# Editing a two-helix minibinder against a plant repeat protein

The surface this binder covers is a stretch of helices and connecting loops, where tyrosines, leucines and a tryptophan lie alongside charged side chains. It belongs to the pentacotripeptide-repeat region of a PRORP domain-containing protein from Pentapetalae. All structures and outcomes here are model predictions, and experiments might show something different.

The target: MIGKSISSTVVSSNCIIQVMCNLGQWKEATRLLNEMVDRKIAPDVYTFSILVDALCKEGMVREARGFIEFMIQRGEEPDVVTYNTVMDGYCLQGRMDDALKVLDFMVVRNCAPNVVSYNILINGYWLCLVGRLQNAQELPNEMQANGHLPDLISYSTLLDDFCKNQHLEEAIALFEEIKDR

The starting binder: LSPELRRERAEIREMRRQNGAFQRLAAAHAGDGELGRRLDREAVEMARRLIFRLRRYVPKVDRALQ

The binder has 66 residues, so any higher residue number belongs to the target. Each mutant is made from the best design so far and compared with it.

1. R13K+V58D. Binder Arg13 rests against target Trp126, Glu142 and Met143 and hydrogen-bonds to the Glu142 backbone, while Val58 touches Arg132. Is this mutant a better binder? Prediction: no, far poorer. No reliable bound structure emerges. Putting a charged, helix-unfriendly aspartate at a packing position may be the problem, though either edit could be responsible.

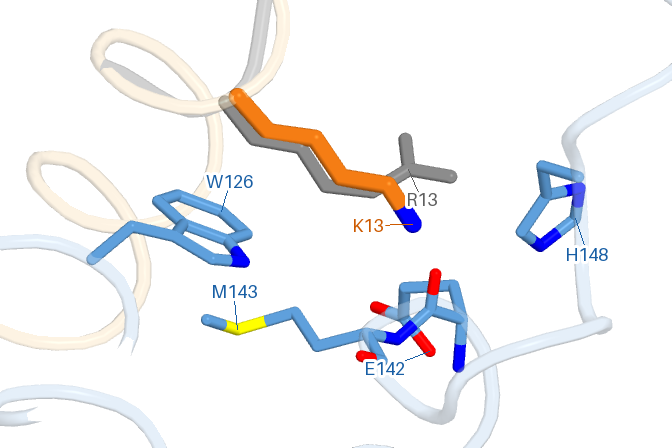
R13K laid onto the earlier pose near Trp126, Glu142 and Met143, with the old side chain gray, the new one orange and target residues blue. Dashes in these pictures mark polar contacts in a single prediction; the text counts only contacts that most of the models share.

2. R24K+L50P. Binder Arg24 only grazes target Leu152, and Leu50 sits against Ile122. Which way does binding move? Prediction: sharply down. The model cannot place the binder with confidence. Proline lacks the backbone NH that a helix needs, so it probably disrupts the second helix where it meets the target.

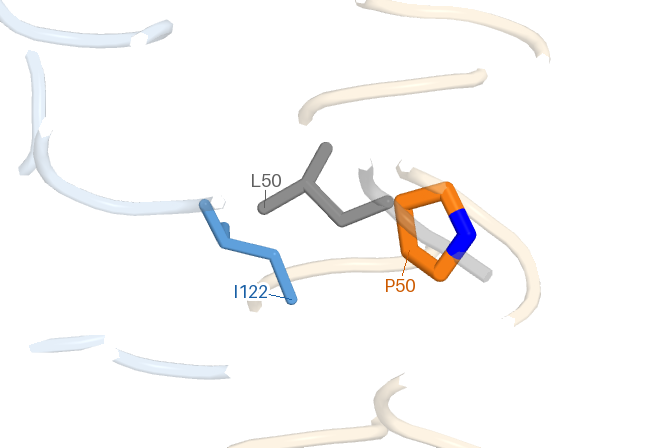
L50P beside target Ile122.

3. R17E+F22I. In the first helix, Arg17 contacts target Leu152 and Phe22 contacts Phe175. Is this an upgrade? Prediction: yes, and both edits are kept. Glu17 just brushes Ser154, and Ile22 just brushes Leu158. The binder shifts, taking Leu25 off Leu159, but Leu1 now touches Glu138, Arg6 forms a salt bridge with it, and Arg9 reaches Leu133. The gain may come from this reseating of the binder's N-terminal end.

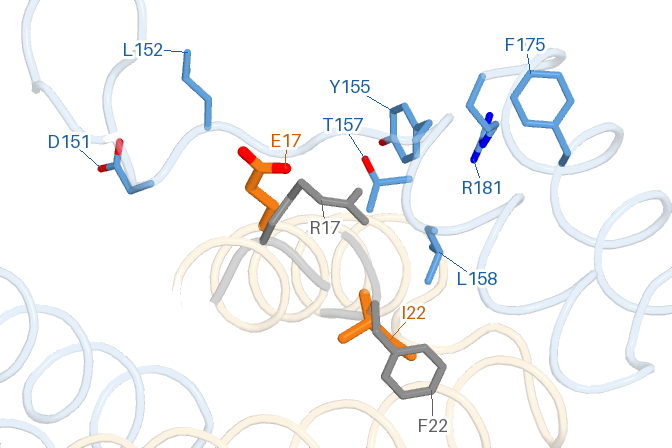
R17E and F22I, with target Leu152, Leu158 and Phe175.

4. R6K+L35I. Binder Arg6 has its salt bridge to target Glu138, while Leu35 has no lasting contact. Will this mutant bind worse? Prediction: no, about equally, and it is set aside. Lys6 hardly reaches Glu138, Ile35 stays free, and a shift brings Glu42 against Phe175. The salt bridge seems dispensable.

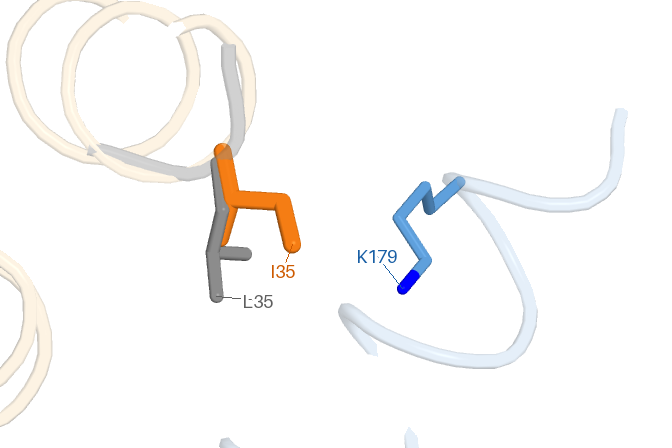
L35I near target Lys179, with the old binder laid onto the new pose.

5. Q23W+A47Y. Binder Gln23 touches target Val115 and hydrogen-bonds to Asn119, and Ala47 lies against Tyr118. Is this a stronger binder? Prediction: no, much weaker. No convincing complex forms. Large rings probably cannot fit where the two proteins already sit close, and tryptophan also removes the hydrogen-bonding amide.

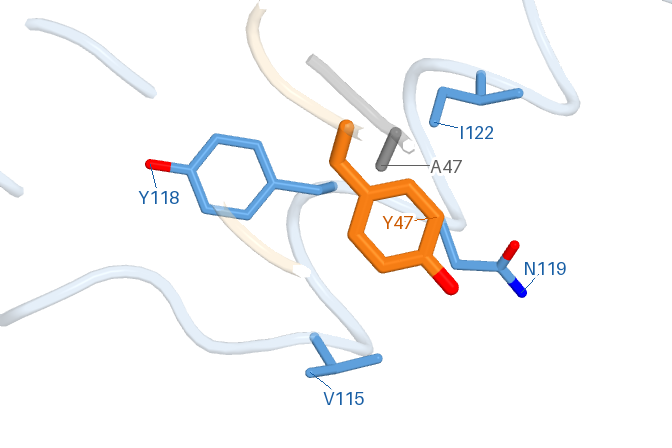
A47Y among target Val115, Tyr118, Asn119 and Ile122.

6. R9Q+D62N. Binder Arg9 lies across target Leu133, Pro140 and Met143, and bonds to both the backbone and the carboxylate of Glu138. Asp62 forms a salt bridge with Arg132. Does this make a better binder? Prediction: no, a poorer one. In a shifted pose, Gln9 keeps only Pro140 and Met143, Asn62 scarcely meets Arg132, and Leu1 leaves Glu138. Either the reduced packing or the lost charge pairs could explain the drop.

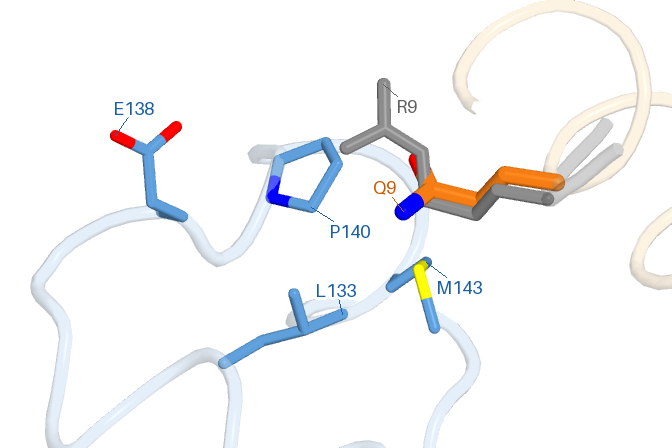
R9Q with target Leu133, Glu138, Pro140 and Met143.

7. R9L+R13I. Binder Arg9 has the contacts just described, and Arg13 rests on target Trp126, Glu142 and Met143. In which direction does binding change? Prediction: upward, so both edits carry forward. The pose adjusts, with Leu9 covering Leu133, Pro140 and Met143, and Ile13 touching Met143. This patch is largely nonpolar, so hydrocarbon side chains plausibly suit it better than arginines, even without the bonds from position 9 to Glu138.

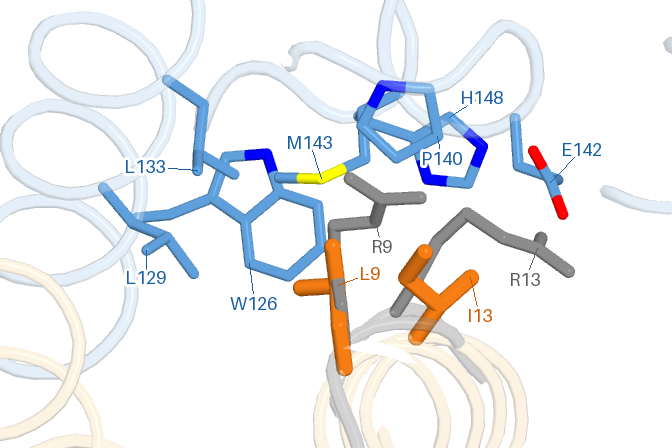
R9L and R13I, with target Trp126, Leu133, Pro140 and Met143.

8. A47M+I51W. Binder Ala47 touches target Tyr118, and Ile51 nestles among Tyr118, Leu121 and Ile122. Is the pair an upgrade? Prediction: no, a major downgrade. The binder finds no dependable position. Both edits add bulk to the same face of the helix, which likely pushes it off the target.

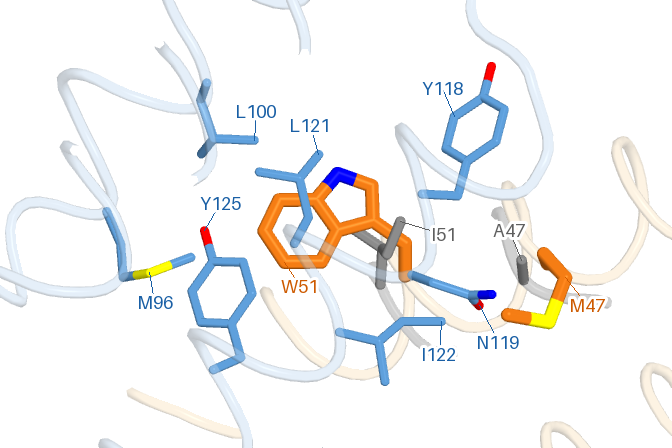
I51W and A47M laid onto the earlier pose, near target Tyr118, Leu121 and Ile122.

9. L9K+D62K. Binder Leu9 covers target Leu133, Pro140 and Met143, and Asp62 pairs with Arg132. Is binding going to be worse? Prediction: yes, far worse. Lys9 makes no stable contact, and Lys62 puts a positive charge beside the positive Arg132. The binder moves, parting Arg6 from Glu138 and Val58 from Arg132. Lost nonpolar packing and charge repulsion may both contribute.

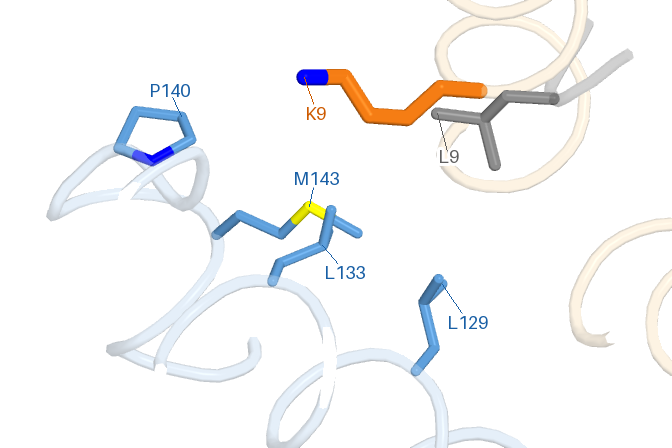
L9K with target Leu129, Leu133, Pro140 and Met143.

10. E14Q+I51A. Binder Glu14 has no regular partner on the target, while Ile51 contacts Tyr118, Leu121 and Ile122. Does this mutant bind more strongly? Prediction: yes, and it becomes the best design so far. Gln14 remains free, and Ala51 only skims those residues and Tyr125. Nearby, Val44 gains Asn114 and Val115, and Phe52 gains Tyr118. The smaller side chain may let the helix settle closer, although its effect is not separated from that of E14Q.

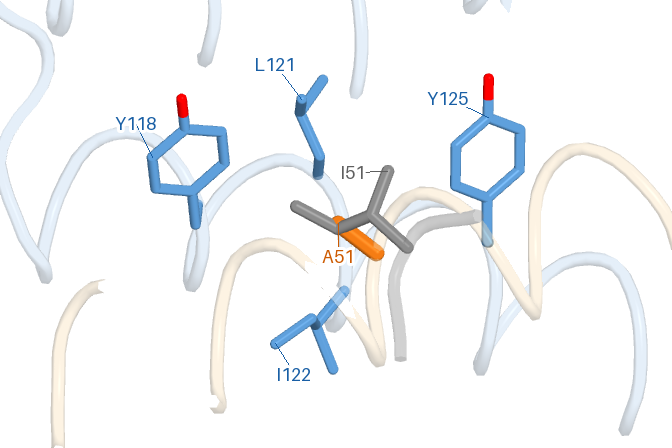
I51A facing target Tyr118, Leu121, Ile122 and Tyr125.

11. R16N+D62E. Binder Arg16 leans on target Trp126, and Asp62 has its salt bridge to Arg132. Is this the better binder? Prediction: no, the two are on par, and neither edit is kept. Asn16 still touches Trp126, which Leu54 now also reaches. Glu62 preserves the salt bridge, suggesting that either acid serves there.

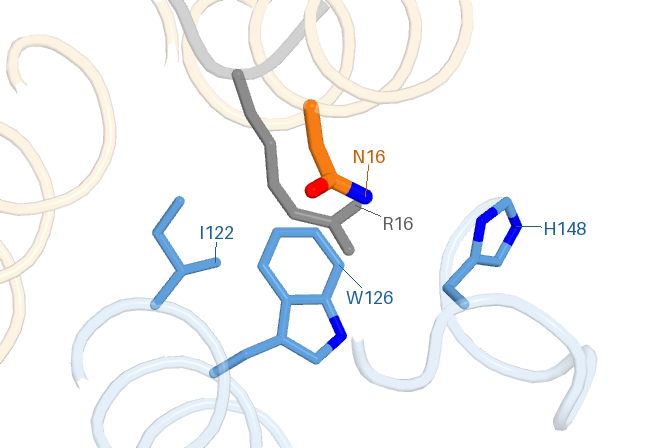
R16N with target Ile122, Trp126 and His148.

12. L1N+V61A. Binder Leu1 touches target Leu133 and makes a backbone hydrogen bond to Glu138, while Val61 meets Leu129. Where does binding go? Prediction: down. Asn1 only grazes Glu138, and Ala61 loses contact. The shifted binder gains an Arg16 salt bridge to Asp160, but Arg6 leaves Glu138 and Leu9 leaves Pro140 and Met143. Trimming nonpolar contacts at both ends of the chain probably loosens the fit.

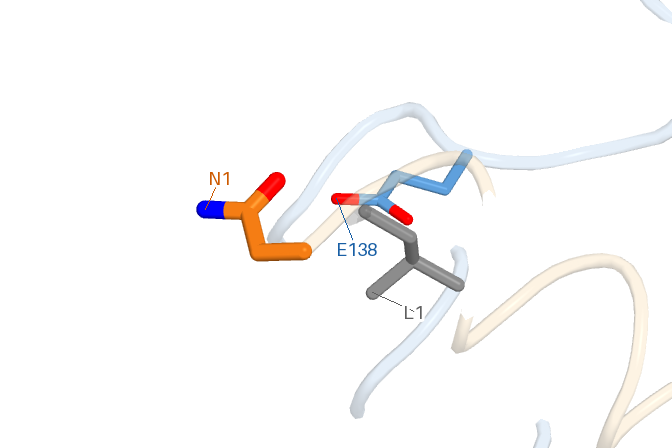
L1N near target Glu138, with the old binder laid onto the new pose.

13. R6M+V44F. Binder Arg6 pairs with target Glu138, and Val44 contacts Asn114, Val115 and Tyr118. Is this an upgrade? Prediction: no, more of a sidegrade, and it is dropped. Met6 has no stable partner, and Phe44 keeps Asn114 and Tyr118. The pose changes so that Leu9 loses Pro140 and Met143, while Ile13 reaches Cys163, Arg16 pairs with Asp160 and Glu17 touches Lys164. These gains and losses may cancel.

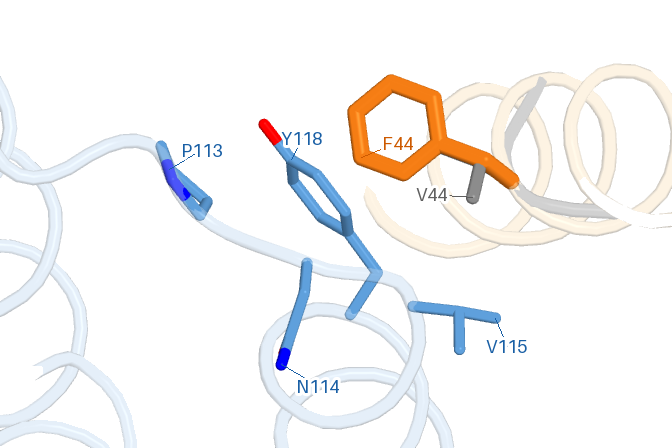
V44F near target Asn114, Val115 and Tyr118, with the old binder laid onto the new pose.

14. I13E+R48K. Binder Ile13 touches target Glu142 and Met143, and Arg48 lies on Tyr118. Will the mutant bind worse? Prediction: no, about the same, so the best design so far stands. Lys48 keeps Tyr118, and Glu13 merely brushes Trp126. A shift brings His29 to Leu168, but takes Arg6 off Glu138 and Leu9 off Pro140 and Met143. The contacts do not explain why this costs so little.

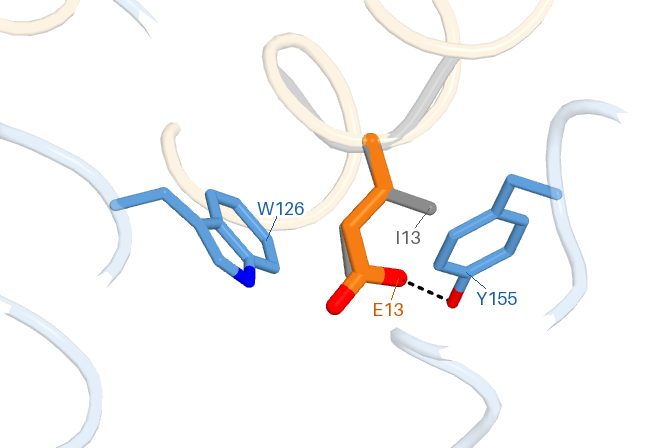
I13E near target Trp126 and Tyr155, with the old binder laid onto the new pose.

15. R6S+L54F. Binder Arg6 bridges to target Glu138, and Leu54 sits on Ile122 and Tyr125. Is this a stronger binder? Prediction: no, it binds about as well, and is not kept. Ser6 loses contact, while Phe54 trades Ile122 for Trp126 and Leu129 and retains Tyr125. Phe52 moves from Tyr118 to Leu103. There appears to be room for a ring at position 54, with no net benefit in this pairing.

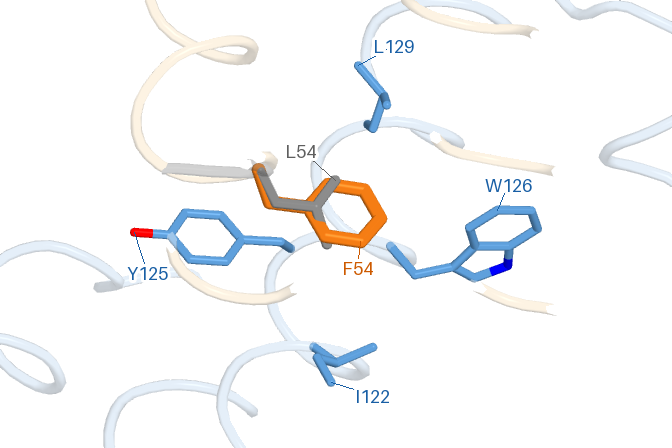
L54F with target Ile122, Tyr125, Trp126 and Leu129, the old binder laid onto the new pose.

16. L50K+A51Q. Binder Leu50 rests on target Ile122, and Ala51 skims Tyr118, Leu121, Ile122 and Tyr125. Is this mutant a better binder? Prediction: no, a far poorer one. The model offers no trustworthy complex. Burying a charge and an amide against this greasy surface is probably costly, and glutamine may also be too large.

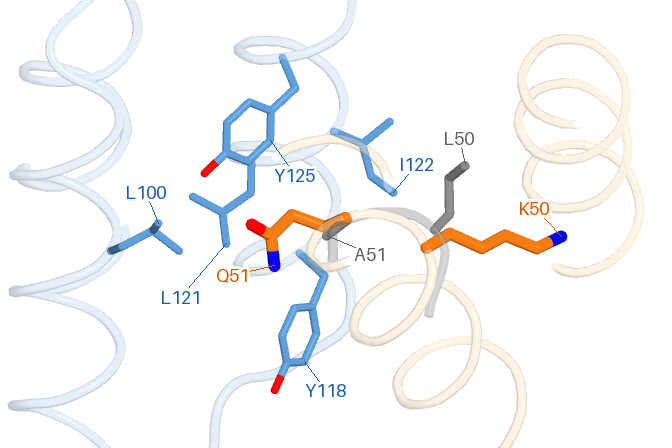
A51Q and L50K laid onto the earlier pose, near target Tyr118, Leu121, Ile122 and Tyr125.

17. N19D+A43F. Binder Asn19 lightly touches target Asn119 and Ile122, and Ala43 lightly touches Val115. Which way does binding change? Prediction: steeply downward, so the edits are discarded. Neither new residue holds a contact. The binder shifts, Gln23 loses Val115 and its hydrogen bond to Asn119, and Val44 leaves Asn114. The light contacts may have marked tight spaces, poorly suited to a charge or a ring.

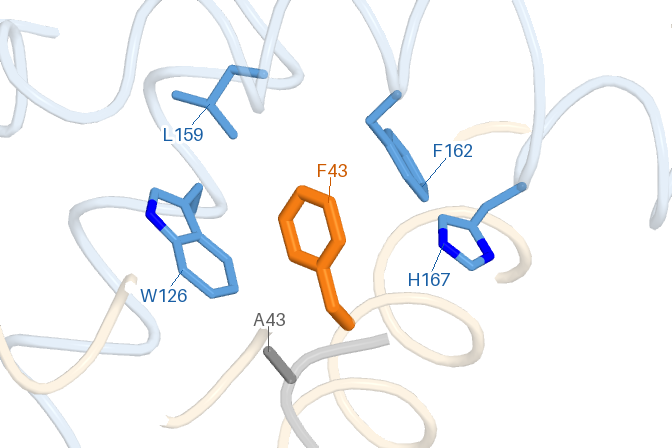
A43F with target Trp126, Leu159, Phe162 and His167, the old binder laid onto the new pose.

The best design overall is mutant 10, which carries R9L+R13I+E14Q+R17E+F22I+I51A. It is predicted to bind far better than the starting binder, with a confidently modelled interface.

Its sequence: LSPELRRELAEIIQMREQNGAIQRLAAAHAGDGELGRRLDREAVEMARRLAFRLRRYVPKVDRALQ

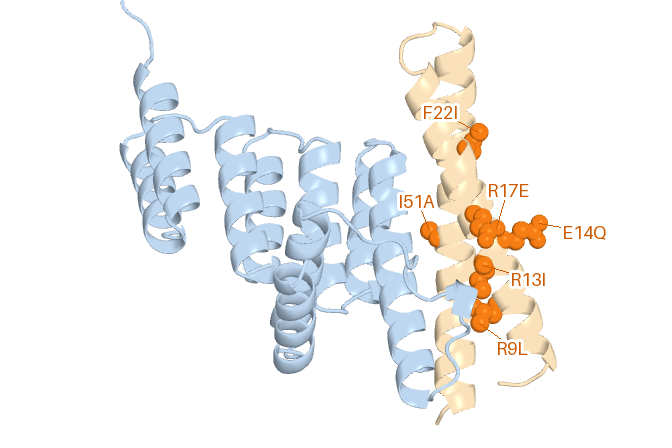
The final complex, with the target pale blue, the binder pale orange and the side chains that differ from the start as orange spheres.

So what does this target want? Because edits came in pairs, the lessons for single positions are inferences. The predictions favor an unbroken second helix with nonpolar side chains at binder positions 50, 54, 58 and 61, laid along target Ile122, Tyr125 and Leu129. They favor alanine at 43, 47 and 51, near Val115 and Tyr118, with Gln23 hydrogen-bonded to Asn119. Toward the binder's ends, they favor leucines at 1 and 9 against the patch around Leu133, and an acid at 62 facing Arg132.

Positions 6, 13, 16, 44 and 48 look more forgiving, and 54 accepts phenylalanine. The changes to avoid, by these predictions, are proline in the second helix, bulk at the alanine positions, polar or charged side chains at 9, 50, 51 or 58, an acid at 19, and a positive charge opposite Arg132.